Q: What is the target, and where does the binder sit?

A: It is a DUF4286 family protein from a Chloroflexota bacterium. The binder, a nanobody, meets a patch of helices and neighboring loops. The structures and binding outcomes here are all computed, not measured.

Q: The target sequence is: MADYILLIQMDIPTELENDFNRLYESEHIPNLLQVDGVHSCTRYRLESSSDDGMARYAAIYEVDAPGIHQTDKWQRQADIECDWMTKIRPNTYNRTFTSFRKI

The starting nanobody, numbered sequentially rather than by an antibody scheme, is: EVQLVESGGGLVQAGGSLGLSCSASGLDLRISSTGWYRQAPGKQREFVARIFTVGITLYADTVKGRFTISRDNAKNTVYLQMNSLKPEDTAVYYCSSENGSDPDYWGQGTLVTVSS

In silico complex, binder last:
Amino acid sequence: MADYILLIQMDIPTELENDFNRLYESEHIPNLLQVDGVHSCTRYRLESSSDDGMARYAAIYEVDAPGIHQTDKWQRQADIECDWMTKIRPNTYNRTFTSFRKI
Amino acid sequence: EVQLVESGGGLVQAGGSLGLSCSASGLDLRISSTGWYRQAPGKQREFVARIFTVGITLYADTVKGRFTISRDNAKNTVYLQMNSLKPEDTAVYYCSSENGSDPDYWGQGTLVTVSS
């Protein structure tokens, strides 16, 4: 049972948006779902915010621990050589990582 | 071990120009995007410019048309050419390289002072 969410937000240049969305779904999420304690990921595009600096994309992972993205297993899965890793990840910016505990 | 070193800061009169450099070791800037940020005393760090791996560039509205970011792959160095400088551009300028993992790499900063 997942007691936390991990909210990951980021931006990408408009020119790369189609590939970003496609490869996030086809490569990045499947790789991270292999990590023990990562149960699901749902992605969202920013609709509105009171913060002008808010990133346009969010991924919400349901996870067992607040620091799961800092574990060796997560890092190995995130670093798997694929089109996401080589073509997209280096061009992401305005990235934030936020954990929330279920109450 | 990754190191980013900024250089080129100094004192310049308003309307003048200054070029900054960000040299990297332990990291290949051809496959990482690199950005410039700045922080004036008592203010939050703000985005200035970024060059992406495919050569796309992005600028803050406050510097468009005055600043130009570029990359020299042979020297593993990113540059920020700053023209038509204003006193409002006074800040410590930092380079940052995005490696896709948390945290990003940051340099120590170089001070730019624009006198009126």

What touches what?

A: The binder's S33, in CDR1, hydrogen-bonds to the target's P90. In CDR2, R50, F52, T53, I56 and L58 cover the target's P13, E15, N91 and Y93. In CDR3, E98 and D104 form salt bridges with the target's R95. Swaps are always in the binder, and each variant is compared with the parent, the best design so far.

Q: Is predicted binding lower or higher after S32E+S33Y+R50G?

A: Much lower, with no reliable pose. S32 only grazes the target, but S33 bonds to the target's P90 backbone and R50 rests on its Y93. Tyrosine may be too bulky at 33, and glycine removes the packing at 50.

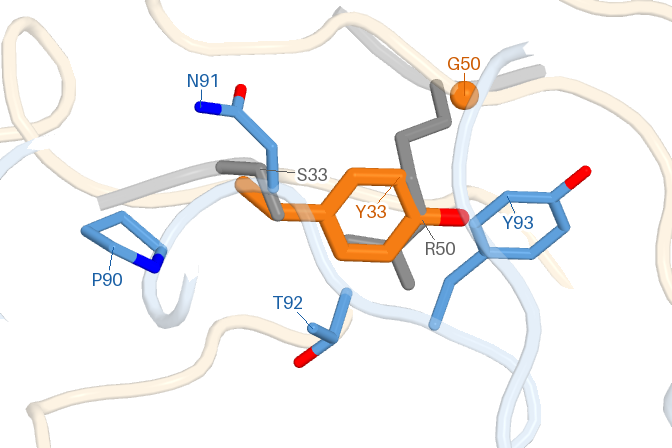
S33Y and R50G near the target's P90 and Y93, with old side chains gray, new ones orange and target residues blue. Throughout, dashed lines are the polar contacts of just the one model drawn; the text follows the consensus of the predictions, so the two can differ.

Q: True or false: the S33A+I56V+G100P+S101F variant and the parent are predicted to bind about equally.

A: False; the variant fares far worse and has no settled pose. Alanine lacks the hydroxyl that S33 offers the target's P90, a possible cause, though I56 and the loosely engaged CDR3 change too.

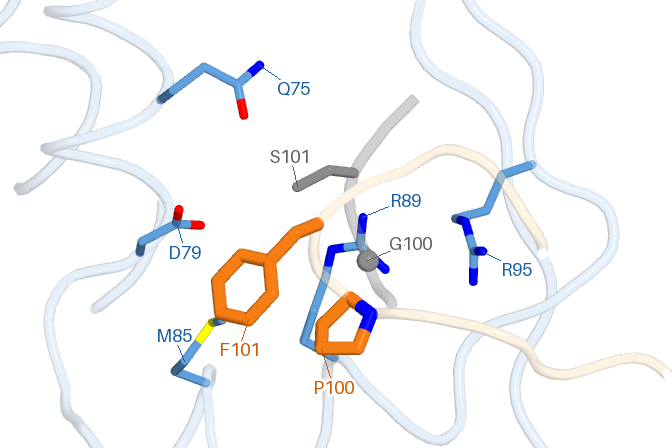
S101F and G100P near the target's Q75, D79 and R89.

Q: How would predicted binding shift with S33Y+I56K+N99W+S101T?

A: It would weaken sharply, leaving the pose uncertain. Serine's short reach at 33 is lost again, and a charged lysine replaces I56 against the target's P13 and E15. N99 and S101 have little contact to lose.

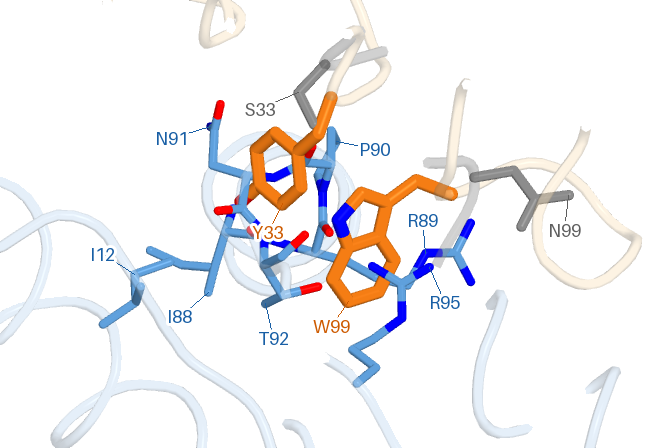
S33Y and N99W, laid onto the parent's pose, near the target's R89, P90 and R95.

Q: Is modelled binding preserved, improved or reduced following S33A+G100T?

A: Greatly reduced, without a dependable pose. G100 hardly meets the target. Every variant replacing S33 loses ground, suggesting its hydrogen bond matters, although it is never swapped alone.

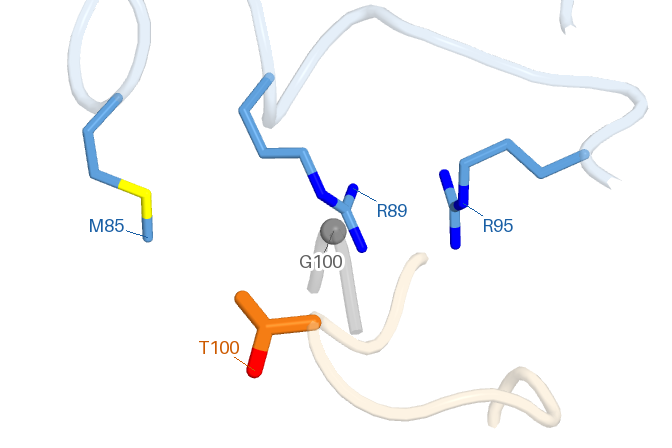
G100T near the target's M85, R89 and R95.

Q: Does I56L+G100L make this a weaker predicted binder?

A: Yes, weaker. L56 keeps isoleucine's contacts with the target's P13 and E15. L100 adds packing on the target's M85 and R89 and a backbone bond to R89, which also gains a salt bridge with the binder's E98. These added contacts do not explain the decline.

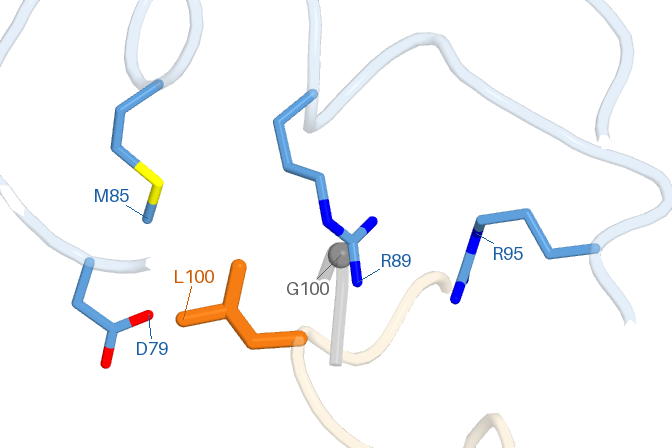
G100L near the target's M85 and R89.

Q: Is predicted binding lower or higher after F52M+G100R?

A: Lower, and the pose is unresolved. F52 lies against the target's P13, N91 and Y93, where flexible methionine may replace a flat ring poorly. R100 also brings positive charge toward the target's R89 and R95.

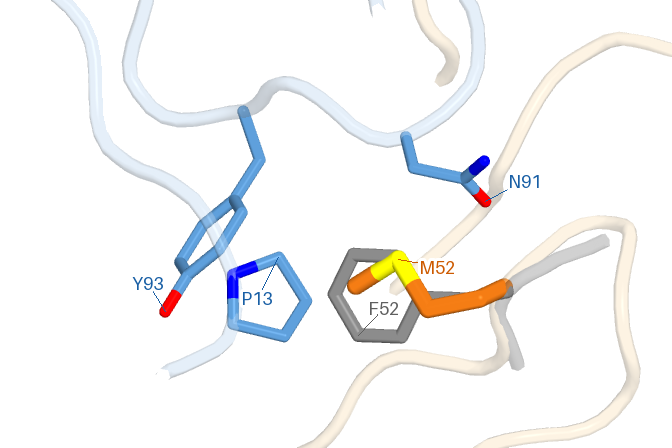
F52M near the target's P13, N91 and Y93.

Q: True or false: F52W+T53I+G100E leaves predicted binding about the same.

A: False; it is far worse, with no trustworthy pose. Tryptophan enlarges the ring at 52, and isoleucine lacks T53's hydroxyl for bonding to the target's N91. Any attraction between E100 and the target's arginines evidently falls short.

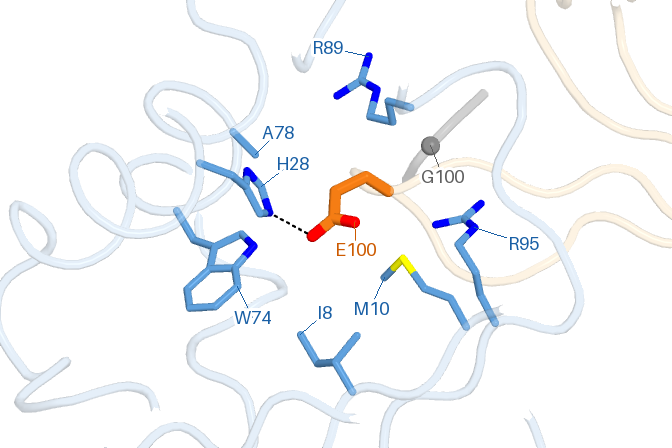
G100E with the target's R89, R95 and W74.

Q: How would modelled binding shift with S32G+F52H+T53I+L58F?

A: It would weaken, and no clear pose emerges. Position 52 becomes more polar, 53 again loses its hydroxyl, and 58 grows beside the target's Y93. Any of these could disturb the CDR2 fit.

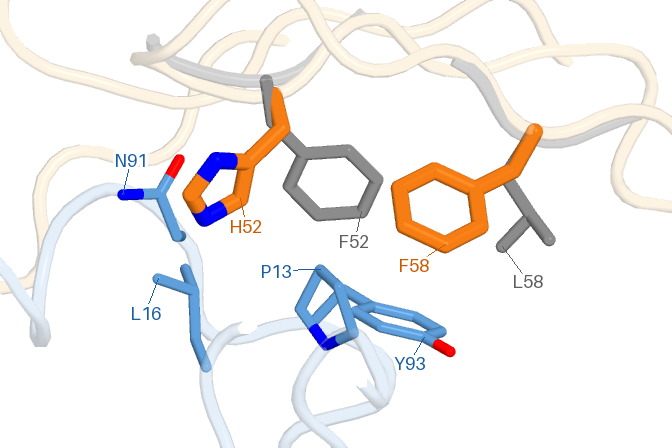
F52H and L58F, laid onto the parent's pose, near the target's P13, N91 and Y93.

Q: Is predicted binding preserved, improved or reduced following S32G+F52I+L58F+D104H?

A: Heavily reduced, with the placement in doubt. Isoleucine keeps position 52 hydrophobic but loses its flat face, while histidine gives up the negative charge that pairs D104 with the target's R95.

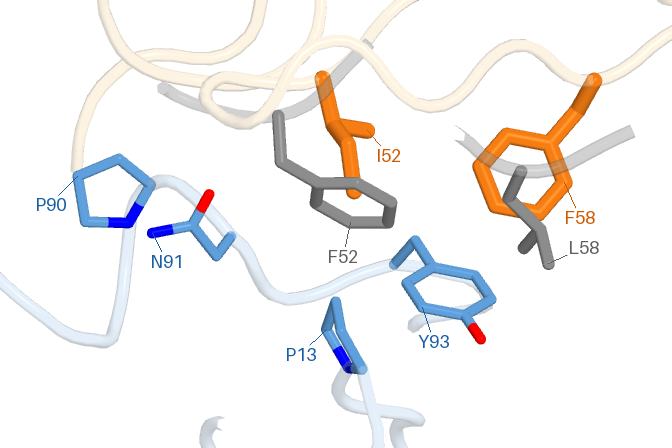
F52I and L58F near the target's P13, N91 and Y93.

Q: Does L58Q+S101Y make this a weaker predicted binder?

A: No, a stronger one, and it becomes the parent. Q58 keeps leucine's packing on the target's Y93 and adds a hydrogen bond through its amide. Y101 lies against the target's Q75, D79 and R89, where serine only brushes the surface. Either swap may help, and the gain comes despite the binder's E98 losing its salt bridge to R95.

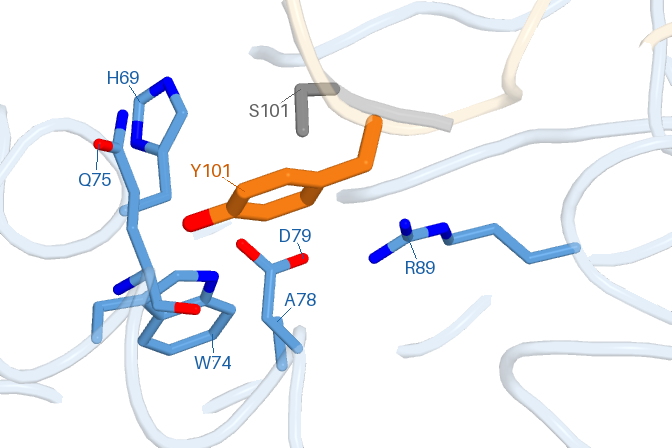
S101Y near the target's Q75, D79 and R89.

Q: Is computed binding lower or higher after I31F+F52Y+D104F?

A: Far lower, with no convincing pose. F52 gains only a hydroxyl, but position 31 grows beside the target's P90 and D104's salt bridge to R95 becomes impossible, so the cause stays open.

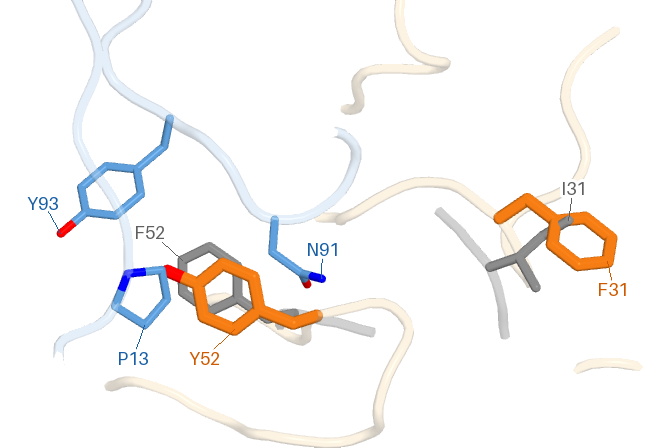
F52Y and I31F with the target's P13, N91 and Y93.

Q: True or false: the Q58L+N99D+G100P variant and the parent are predicted to bind about equally.

A: False; it is much worse and lacks a firm pose. Leucine forfeits Q58's hydrogen bond to the target's Y93, while 99 and 100 have only glancing contacts to lose. The starting design holds a pose with L58, so that reversal is probably not the whole explanation.

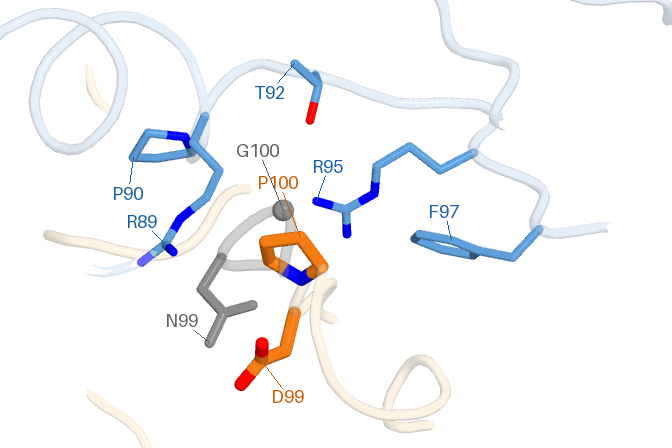
G100P and N99D near the target's R89, P90 and R95.

Q: How would predicted binding shift with S32W+F52W+Q58E?

A: It would drop steeply, with no stable placement. The tryptophans may crowd the contacts around the target's P90 and P13, and glutamate replaces Q58's neutral amide with a charge beside Y93.

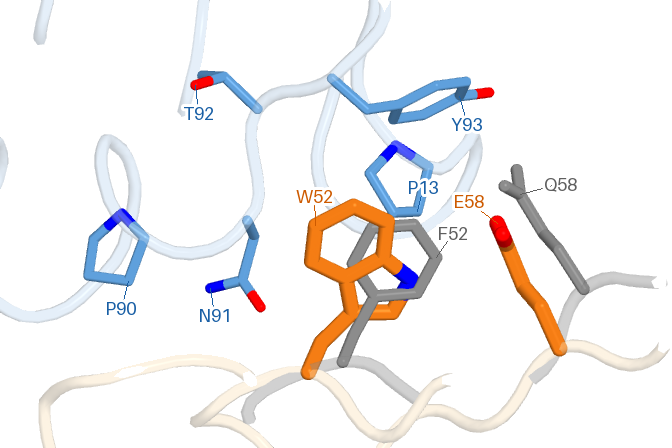
F52W and Q58E near the target's P13, N91 and Y93.

Q: Is modelled binding preserved, improved or reduced following V54I+E98F+G100P?

A: Improved, making this the parent. All three positions go from fleeting to steady contact. The longer I54 reaches the target's hydrophobic L16. F98 lies on the target's R89, P90 and R95, whose proline ring and flat arginine groups can suit an aromatic partner. P100 makes a backbone hydrogen bond to R89 and may stiffen CDR3. Its earlier appearances in weaker variants therefore say little about proline itself.

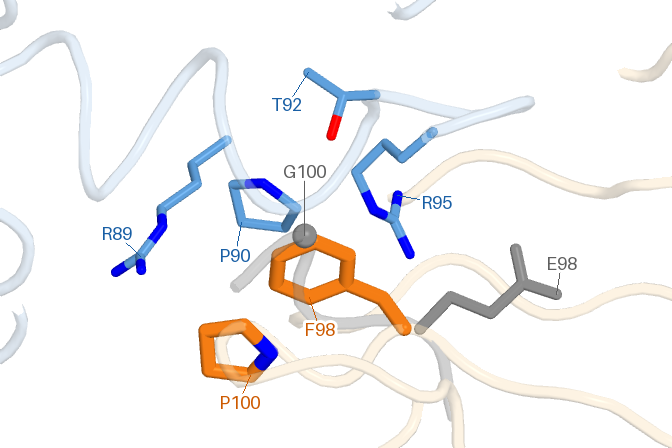
E98F and G100P near the target's R89, P90 and R95.

Q: Does F52L+P100I make this a weaker predicted binder?

A: Yes, much weaker, with no reliable pose. The ring facing the target's P13, N91 and Y93 goes, as does proline's constraint on the backbone that bonds to R89. Either loss could matter.

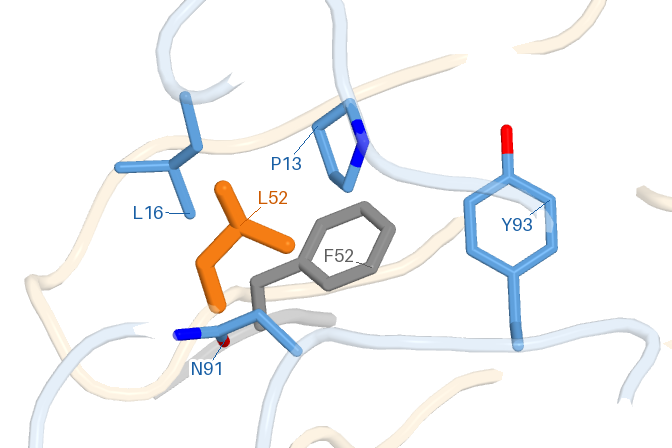
F52L near the target's P13, N91 and Y93.

Q: Is predicted binding lower or higher after I54D+Q58L+Y101I?

A: Much lower, and the pose is uncertain. Aspartate puts a charge where I54 meets the target's L16. The other swaps remove the groups that hydrogen-bond from Q58 to the target's Y93 and, in this parent, from Y101 to its D79.

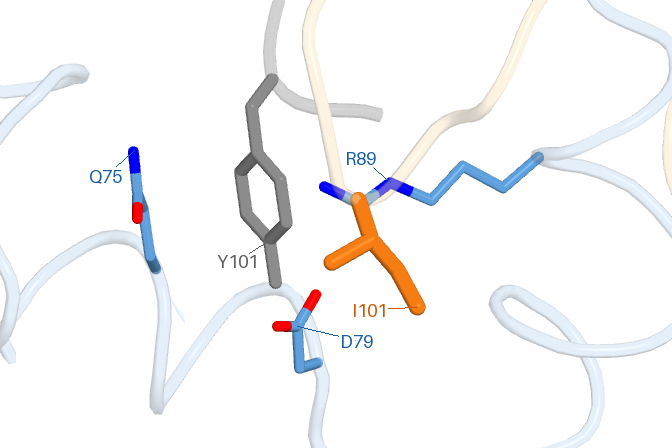
Y101I, laid onto the parent's pose, near the target's Q75, D79 and R89.

Q: True or false: I31T+I56V+D102G+D104E leaves predicted binding about the same.

A: False; it is better, and these swaps carry forward. T31 still skims the target's P90, V56 still rests on E15, and E104 keeps the salt bridge to R95. G102 gives up aspartate's contact with the target's F97, while the binder's N99 gains a backbone bond to R89. Glycine may let CDR3 settle differently, but no swap is isolated.

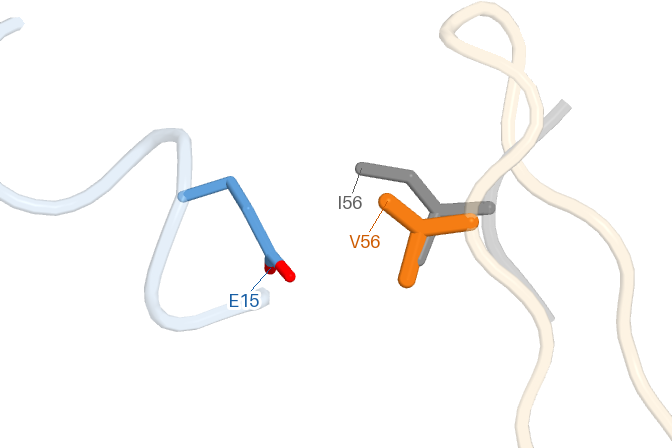
I56V beside the target's E15.

Q: How would modelled binding shift with R30S+N99D+P103I?

A: It would strengthen, giving a new parent. Positions 30 and 103 have no lasting target contact before or after. D99 loses asparagine's backbone bond to the target's R89, and the binder's Y101 gains one. The contacts do not clearly explain the gain; loop shape or a more negative charge near the target's arginines may contribute.

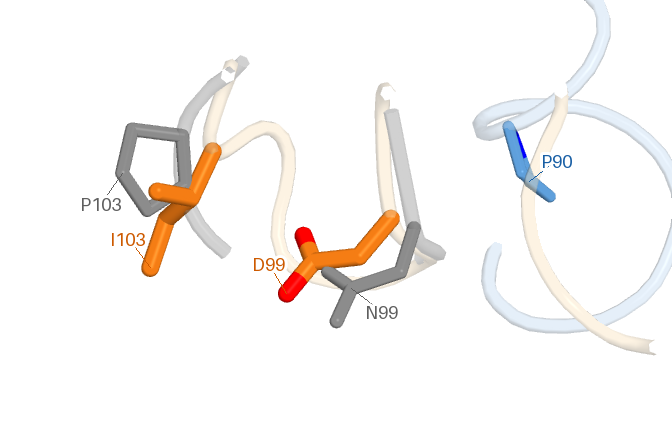
N99D and P103I with the target's P90.

Q: Is predicted binding preserved, improved or reduced following R50L+P100E+Y101T?

A: Greatly reduced, although a pose remains. E100 keeps proline's contacts and adds the target's T86. But L50 scarcely reaches the target's Y93, and T101 loses tyrosine's packing on D79 and M85 and its backbone bond to R89. Those shorter side chains probably leave too much surface uncovered.

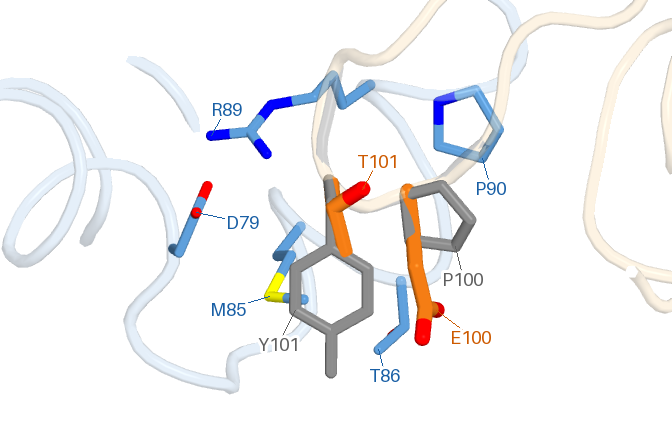
P100E and Y101T near the target's D79, M85, T86 and R89.

Q: Which design comes out best overall?

A: The parent formed by R30S+N99D+P103I. It has a confidently modelled interface and is predicted to bind far better than the start. In all, it carries R30S+I31T+V54I+I56V+L58Q+E98F+N99D+G100P+S101Y+D102G+P103I+D104E.

Its sequence is: EVQLVESGGGLVQAGGSLGLSCSASGLDLSTSSTGWYRQAPGKQREFVARIFTIGVTQYADTVKGRFTISRDNAKNTVYLQMNSLKPEDTAVYYCSSFDPYGIEYWGQGTLVTVSS

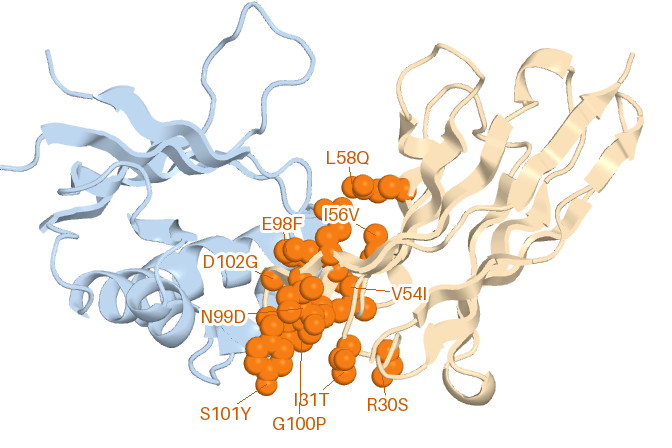
The final complex, with the target pale blue, the binder pale orange and side chains that differ from the start as orange spheres.

Q: What does this target want from a binder?

A: The predictions favor keeping the original core: a small hydroxyl at S33 for the target's P90 backbone, phenylalanine at 52 against P13, N91 and Y93, threonine at 53 bonding to N91, and the long R50 on Y93. Around it, they favor hydrophobic I54 on the target's L16, compact V56 on E15, and a neutral amide at Q58 for Y93.

In CDR3, they favor aromatic F98 over the target's R89, P90 and R95, and Y101 against D79 and M85, with the backbones of P100 and Y101 bonding to R89. Every improved variant keeps an acid at 104, though its salt bridge is not among the final contacts.

They argue against replacing S33, F52 or T53, shortening R50 or Y101, or charging position 54. Because the swaps always come in groups, these preferences are inferences, and extra contacts alone do not guarantee better predicted binding.